The target is a chemotaxis protein from a Lachnospiraceae bacterium.

Target sequence: MTTQDREFLDRINKYSEEVLKDIDPQTTHVSEQLNKLRPIMEELASELNMNIEDVFIKYMDLASEQGVEAENKYREDLGPDFDFKL

Starting nanobody, numbered sequentially along the chain: QVQLQESGGGLVQTGGSLRLSCKASGRGASTYNMAWSRQAPGKQREFVASISWSGGLTYYSGSVKGRFTVSRDNAKETVYLQMNDLKPEDSAVYYCAATLFGLFLYDDDDYDYWGRGTQVTVSS

The two are predicted to dock like this:
């Protein structure tokens, strides 16, 4: 993992701790938790000149450290209906 | 990338206390969200407790809430599980787990790295 990739993850994880502190993750669906991250994902998409879907995929890939197989697992957990588009 | 080593397990009487430690070694170990899970013989592994990378968020399963406390010391790269008022049903192998993923801190399917476990046995 590069230094830039670590910084990418650190920004998201810092933001997520702030926005998730007021929810109960045991009663909040994964898609709702991911939707709370949209503002940081939009900010990163603009900074990196990426579409937001690729930002979410990058996050999941880096967070798992398992590569393509982990990406497929996360997509299965989210289901085909999760809307990456804003 | 991160290696996890649990310690502190053992035999304790009902009503007793134990503190488990999980040493996380590797570059950036303090940036991982961490969890404790347990598995009793013949049962599925179950989530026990989790703590965010900064220690700012903690989550507990209903079966341990109020009795167990998860904490971390990032300077020592160690996560702790303080287990009080132990019961025979708490007997299990306890596993430490880690992920960089900042969601689902209570869902142990999302943790990428796992320790080898430490046995906790609570006698009547």
């Amino acid at each position: 993992m590069t230094t830039q990739d670590r910084e990418f993850l650190d920004r998201i994880n810092k933001y997520s701790e702030e926005v998730l502190k007021d929810i109960d993750p045991q009663t909040t669906h994964v898609s709702e938790q991911l939707n709370k991250l949209r503002p940081i994902m939009e900010e990163l998409a603009s900074e990196l000149n990426m579409n937001i879907e690729d930002v979410f995929i990058k996050y999941m890939d880096l967070a798992s450290e398992q590569g393509v197989e982990a990406e497929n697992k996360y997509r299965e957990d989210l289901g085909p209906d999760f809307d990456f588009k804003l | 990338q991160v290696q996890l080593q649990e310690s502190g397990g053992g035999l304790v009487q009902t009503g007793g206390s134990l503190r488990l430690s999980c040493k996380a070694s590797g570059r950036g170990a303090s940036t991982y969200n961490m969890a404790w899970s347990r598995q009793a013989p013949g049962k599925q592994r179950e989530f026990v407790a989790s703590i965010s990378w900064s220690g700012g968020l903690t989550y507990y399963s209903g079966s341990v809430k109020g009795r167990f406390t998860v904490s971390r010391d990032n300077a020592k790269e160690t996560v702790y599980l303080q287990m009080n008022d132990l019961k025979p049903e708490d007997s299990a192998v306890y596993y430490c787990a880690a992920t960089l993923f900042g969601l689902f801190l209570y869902d142990d399917d999302d943790y990428d790295y796992w320790g080898r476990g430490t046995q906790v046995t609570v006698s009547s």

All structures and outcomes here are computed predictions, not experimental measurements.

## Step 1: Y106D

The nanobody's Tyr106, in CDR3, has no assignable contacts because the starting design has no reliable placement on the target. With aspartate there, computed binding goes down. The placement stays uncertain, so contacts cannot explain why.

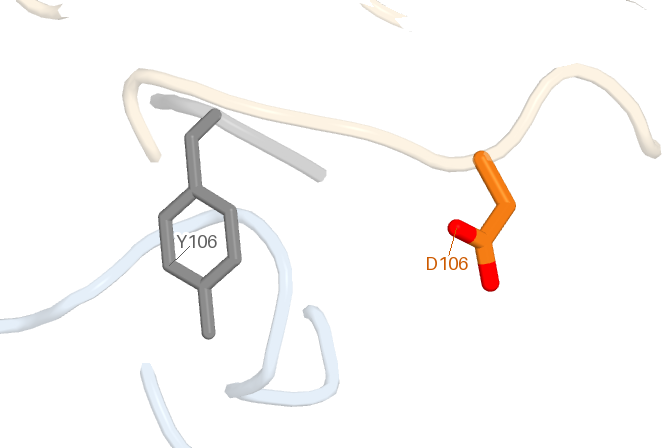
Y106D, with the old binder overlaid on the new pose, the old side chain gray and the new orange; target residues, blue in these close-ups, are too distant to appear. Throughout, dashed lines are the polar contacts of just the one model drawn; the text counts only contacts that most of the models share.

## Step 2: S54N

Ser54, in the binder's CDR2, likewise has no known partner. Computed binding goes down with the larger asparagine, and there is still no trustworthy complex to interpret.

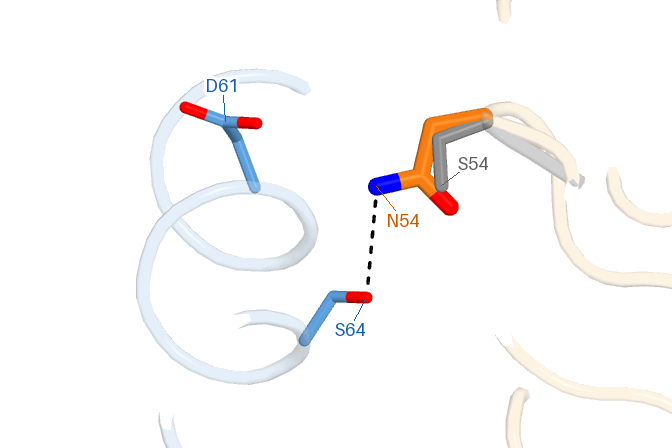
S54N near target Asp61 and Ser64, with the old binder overlaid on the new pose.

## Step 3: G28I/Y106F

The binder's Gly28, in CDR1, gains a branched side chain, and Tyr106 loses its hydroxyl. Neither has established contacts. The pair sends computed binding down, with docking still unresolved and no way to separate the mutations.

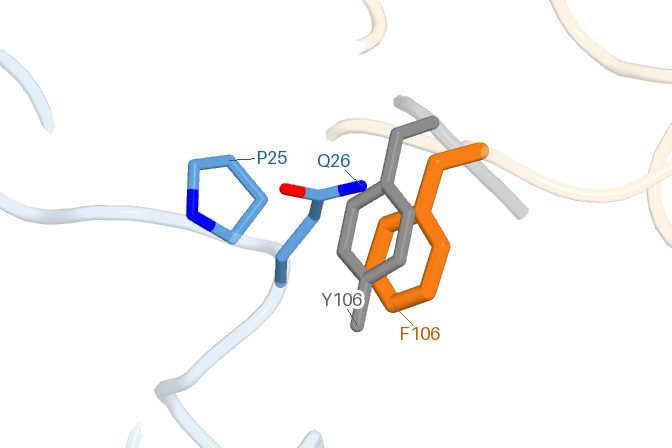
Y106F beside target Pro25 and Gln26.

## Step 4: F104V

The binder's Phe104, another CDR3 residue without known contacts, shrinks to valine. Computed binding goes up, and this becomes the working design. A credible pose emerges: Val104 rests against target Leu20, Ile23 and Pro25, and its backbone hydrogen-bonds to Gln33. A compact hydrophobic side chain probably fits this patch more easily than a ring.

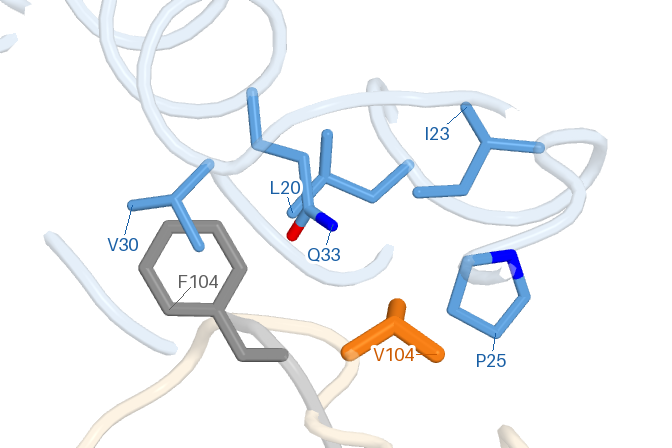
F104V among target Leu20, Ile23, Pro25, Val30 and Gln33.

## Step 5: L100I/Y113F

In CDR3, Leu100 touches target Ala63 and makes a backbone hydrogen bond to Asn13, while Tyr113 lies against target Glu65. Mutating both takes computed binding down. The pose becomes unreliable, though whether the shifted branch or the missing hydroxyl is responsible is unclear.

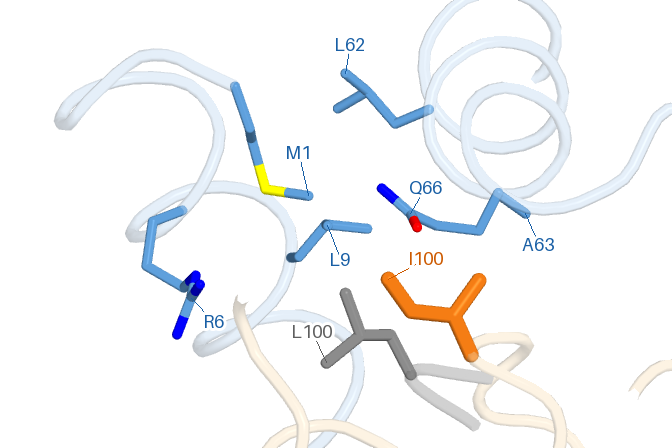
L100I with target Met1, Arg6, Leu9, Leu62, Ala63 and Gln66.

## Step 6: S54N

Asparagine is tried again, now that the binder's Ser54 hydrogen-bonds to target Glu17. Computed binding goes down sharply, and the model can no longer place the nanobody with confidence. The amide may be unable to reproduce serine's bonding geometry.

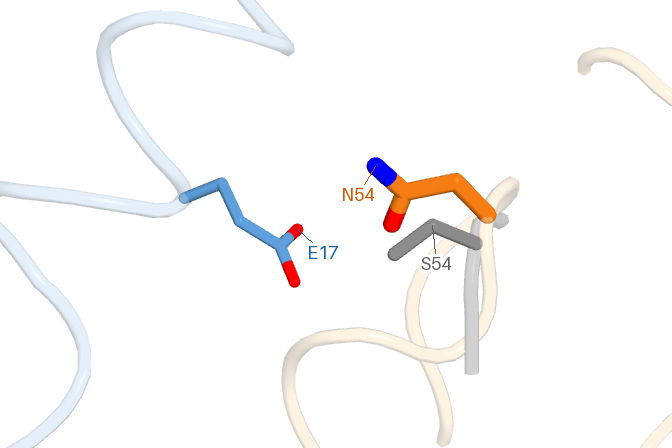
S54N next to target Glu17.

## Step 7: L100F

The binder's Leu100, which contacts target Asn13 and Ala63, becomes phenylalanine. Down goes computed binding, and the docking turns uncertain. A rigid ring plausibly fits less well than leucine against this helical surface.

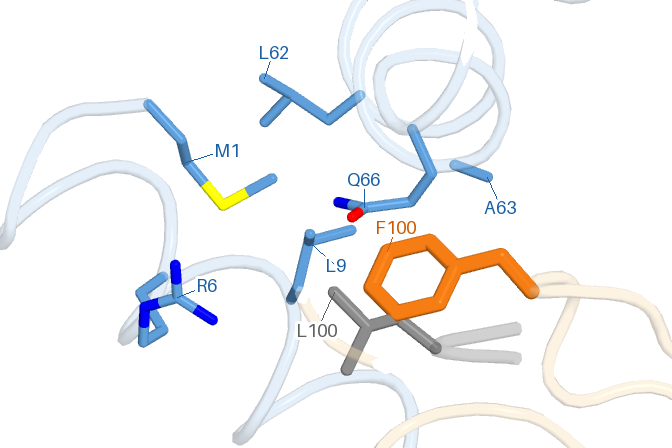
L100F with target Met1, Arg6, Leu9, Leu62, Ala63 and Gln66.

## Step 8: S54E/Y106I

The binder's Ser54 hydrogen-bonds to target Glu17, and Tyr106 lies on target Pro25 and Gln26. Computed binding goes up a great deal, making this the working design.

Ile106 keeps both of tyrosine's partners. Glu54 makes a backbone hydrogen bond to Glu17 but brings two negative charges together. The binder's Ser52 now leans on Glu17 and its Trp53 on target Asp10 and Asn13, while Val104 leaves target Leu20. This step alone cannot assign credit to either mutation.

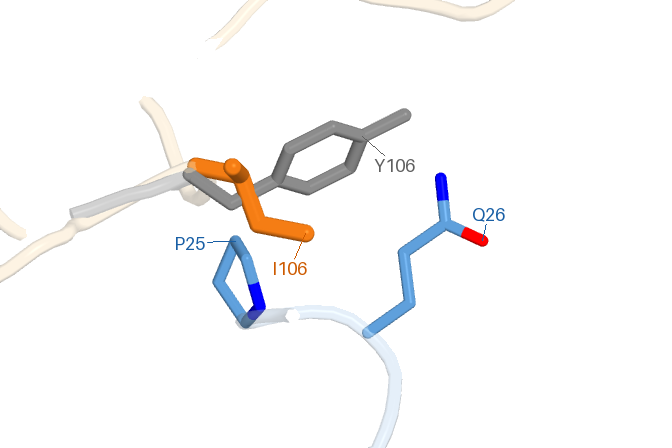
Y106I against target Pro25 and Gln26.

## Step 9: L57W/L105K

Leu57, in CDR2, sits against target Leu20 and Lys21, and Leu105, in CDR3, only grazes target Val30. Together the mutations drive computed binding far down, leaving no dependable pose. Tryptophan's bulk, lysine's charge near a hydrophobic residue, or both could be the cause.

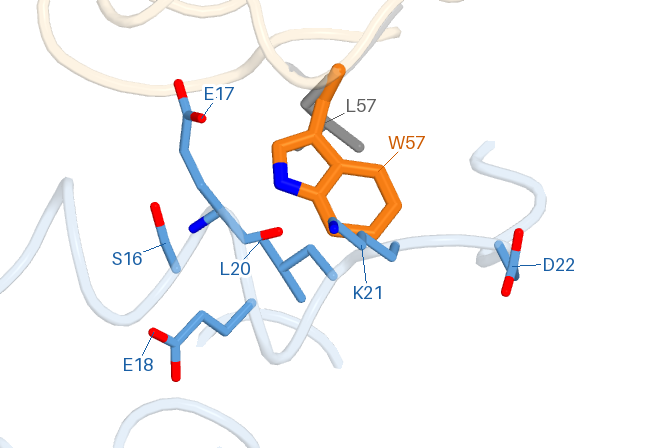
L57W overlaid on the earlier design's pose, near target Ser16, Glu17, Glu18, Leu20, Lys21 and Asp22.

## Step 10: V104Y

The binder's Val104 touches target Ile23 and Pro25, with a backbone hydrogen bond to Gln33. With tyrosine, computed binding goes down.

Tyr104 keeps these contacts and reaches target Leu20. CDR2 rearranges, however: Glu54 and Gly56 gain contacts with target Glu17, while Ser52 loses its packing there, Trp53 leaves target Asp10, and the binder's Tyr59 loses its hydrogen bond to target Asp24. As with phenylalanine, the ring seems too bulky for the best overall fit.

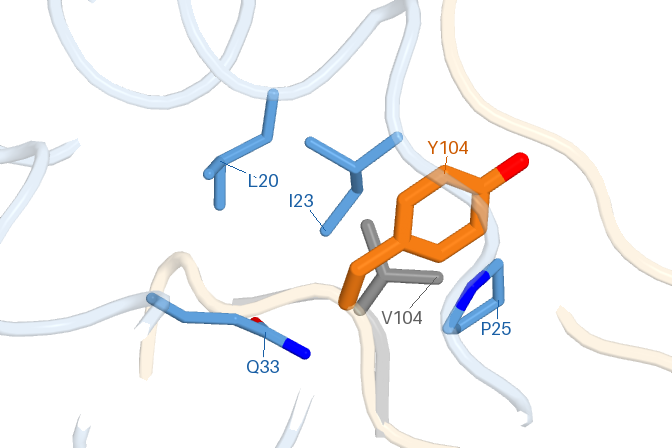
V104Y among target Leu20, Ile23, Pro25 and Gln33.

## Step 11: L100F/G102D

The binder's Leu100 contacts target Asn13 and Ala63, and the backbone of Gly102 hydrogen-bonds to target Asn13, Ser16 and Tyr59. Computed binding goes down steeply, and no convincing pose remains. L100F was already unfavorable alone, and aspartate may add to the cost by forcing a charge into a tight space.

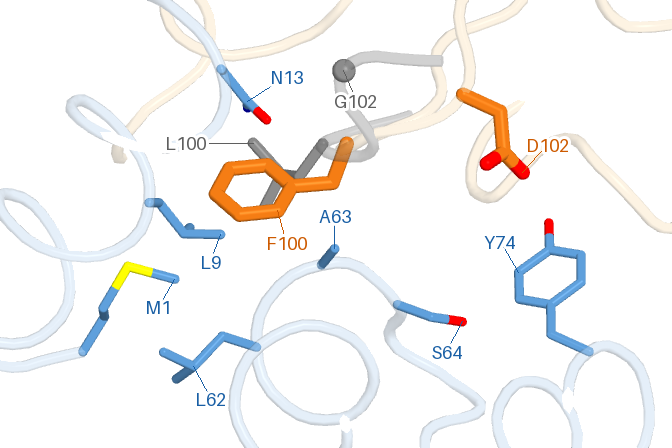
L100F/G102D overlaid on the earlier design's pose, with target Met1, Leu9, Asn13, Leu62, Ala63, Ser64 and Tyr74.

## Step 12: G102L

This time only the binder's Gly102 changes, the residue whose backbone bonds to target Asn13, Ser16 and Tyr59. The result is a large move down in computed binding.

Leu102 presses on target Ile12, Asn13 and Tyr59, and the binder's Trp53 gains a hydrogen bond to Asn13. But the backbones at positions 100 and 102 both lose their bonds to Asn13, and the binder's Phe101 comes away from target Tyr59 and Met60. The added side chain appears to pry the loop out of position.

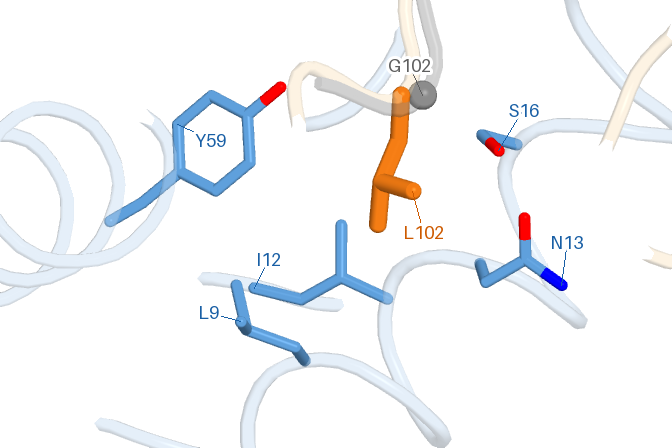
G102L with target Leu9, Ile12, Asn13, Ser16 and Tyr59.

## Step 13: E54S

The binder's Glu54, backbone-bonded to target Glu17 and close to its like charge, reverts to serine. Computed binding goes up, and the reversion is carried forward as the working design.

Ser54 hydrogen-bonds to Glu17 without the repulsion, which probably outweighs Trp53's lost packing on target Asp10 and Asn13. This design differs from that of step 4 only by Y106I, so isoleucine accounts for the predicted gain in step 8. It may fit the target's loop more snugly than tyrosine, although their partners are the same.

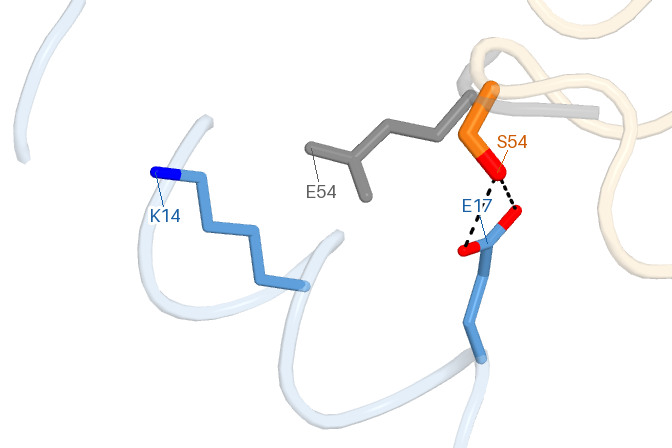
E54S beside target Lys14 and Glu17.

## Step 14: G102S/L103Q

The binder's Gly102 holds target Asn13, Ser16 and Tyr59 through its backbone, and Leu103 nestles against target Gln33 and Leu34. With both made polar, computed binding goes a long way down and the pose becomes doubtful. Serine may crowd the glycine site, and glutamine may suit target Leu34 poorly, but the effects are not separated.

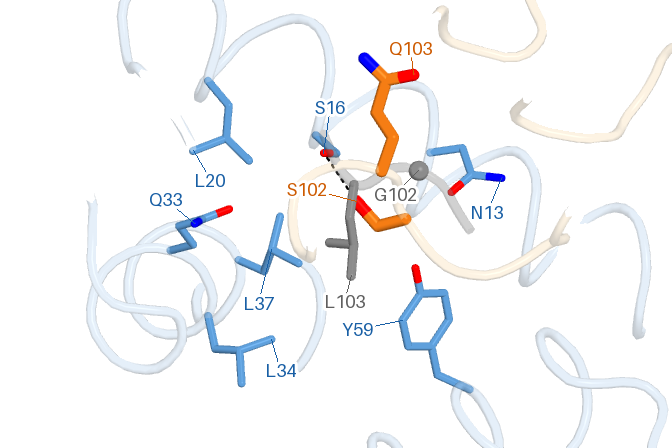
G102S/L103Q with target Asn13, Ser16, Leu20, Gln33, Leu34, Leu37 and Tyr59.

## Step 15: T31E/Y59F

Thr31, in CDR1, hydrogen-bonds to target Arg6. The binder's Tyr59, in CDR2, hydrogen-bonds to target Asp24 and Gln26 and rests on Pro25. Computed binding goes down for the pair.

Glu31 forms a salt bridge with Arg6, and the binder gains contacts with target Glu65 and Gln66. Phe59 keeps Pro25 but has no hydroxyl for the hydrogen bonds. That loss may outweigh the gains, though neither mutation is tested alone.

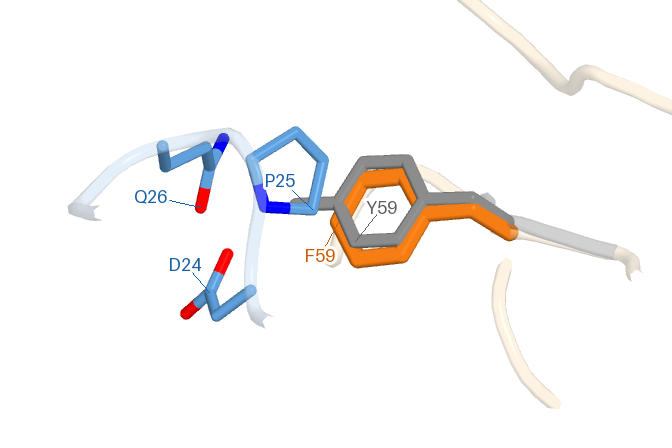
Y59F beside target Asp24, Pro25 and Gln26.

## Step 16: S52R/D109T

Ser52, in CDR2, touches and hydrogen-bonds to target Glu17, while Asp109, in CDR3, just brushes target Lys73. These mutations bring computed binding down.

Arg52 makes a salt bridge with Glu17 and hydrogen-bonds to target Ser16 and the Asn13 backbone, and the backbone of Thr109 bonds to target Gln66. Among other shifts, the binder's Leu57 leaves target Leu20, and its Tyr59 trades target Asp24 for the Leu20 backbone. Arginine's length may displace CDR2, but D109T could also contribute.

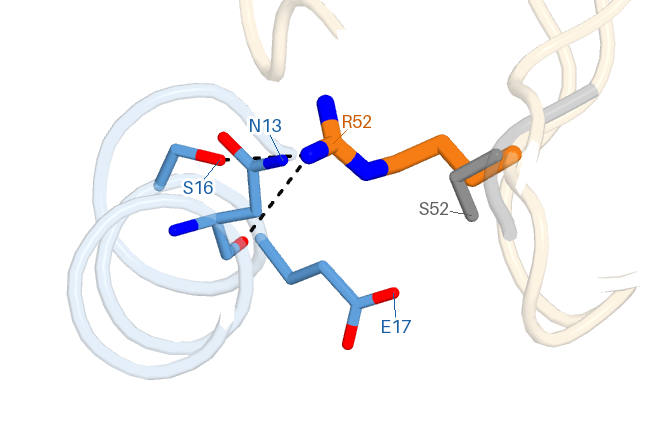
S52R with target Asn13, Ser16 and Glu17.

## Step 17: F101L

Phe101, in CDR3, spans target Tyr59, Met60, Ala63, Ser64 and Tyr74. Computed binding holds about level with leucine, and the working design keeps phenylalanine.

Leu101 retains Tyr59, Met60 and Ala63, which suggests that hydrophobic cover here matters more than aromaticity. The binder's Asp110 loses its hydrogen bond to target Tyr74, perhaps offset by its Leu100 reaching target Leu9 and its Asp109 backbone bonding to target Lys73.

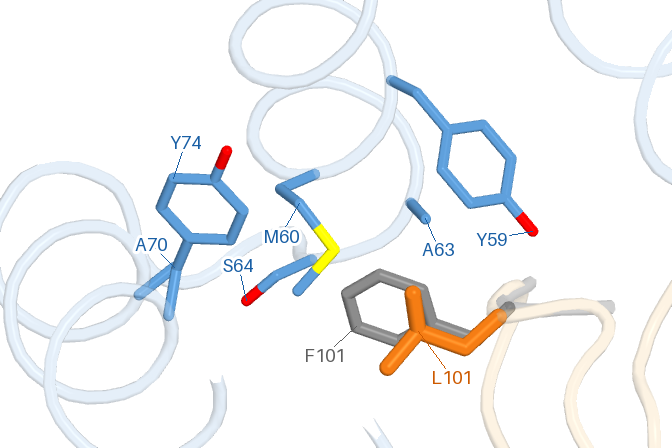
F101L among target Tyr59, Met60, Ala63, Ser64, Ala70 and Tyr74.

## Final design and what the target favors

The best design, from step 13, carries F104V/Y106I. Its computed binding is far above the start's, and its interface is confidently modelled.

Final sequence: QVQLQESGGGLVQTGGSLRLSCKASGRGASTYNMAWSRQAPGKQREFVASISWSGGLTYYSGSVKGRFTVSRDNAKETVYLQMNDLKPEDSAVYYCAATLFGLVLIDDDDYDYWGRGTQVTVSS

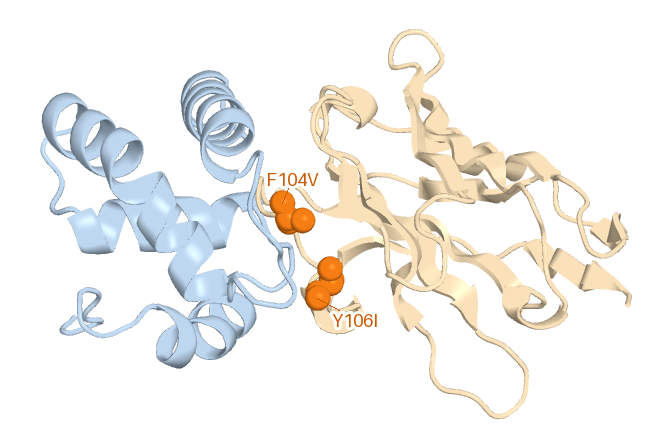
The final complex, with the target pale blue, the binder pale orange and the side chains changed from the start as orange spheres.

The predictions favor a close-fitting, largely hydrophobic CDR3. Binder position 102 is best left as glycine, with its backbone bonded to target Asn13, Ser16 and Tyr59. Around it, the preferred design has leucine at 100 against target Ala63, phenylalanine or leucine at 101 against target Tyr59 and Met60, and leucine at 103 against target Leu34. By the target's loop around Pro25, valine at 104 and isoleucine at 106 do better than aromatic residues.

Polar contacts surround this core. The binder's Ser52 and Ser54 bond to target Glu17, its Tyr59 to Asp24 and Gln26, and its Thr31 to Arg6. Further along CDR3, Asp110 pairs with target Lys73 and Tyr74, and Asp112 and Tyr113 engage target Glu65. Of these binder positions, only 54 is tested alone, and serine there beats both asparagine and glutamate.

The predictions argue against a side chain at 102, rings at 100 and 104, and a negative charge facing target Glu17. New contacts, even salt bridges, bring no predicted benefit in the variants where they come at the expense of the existing fit.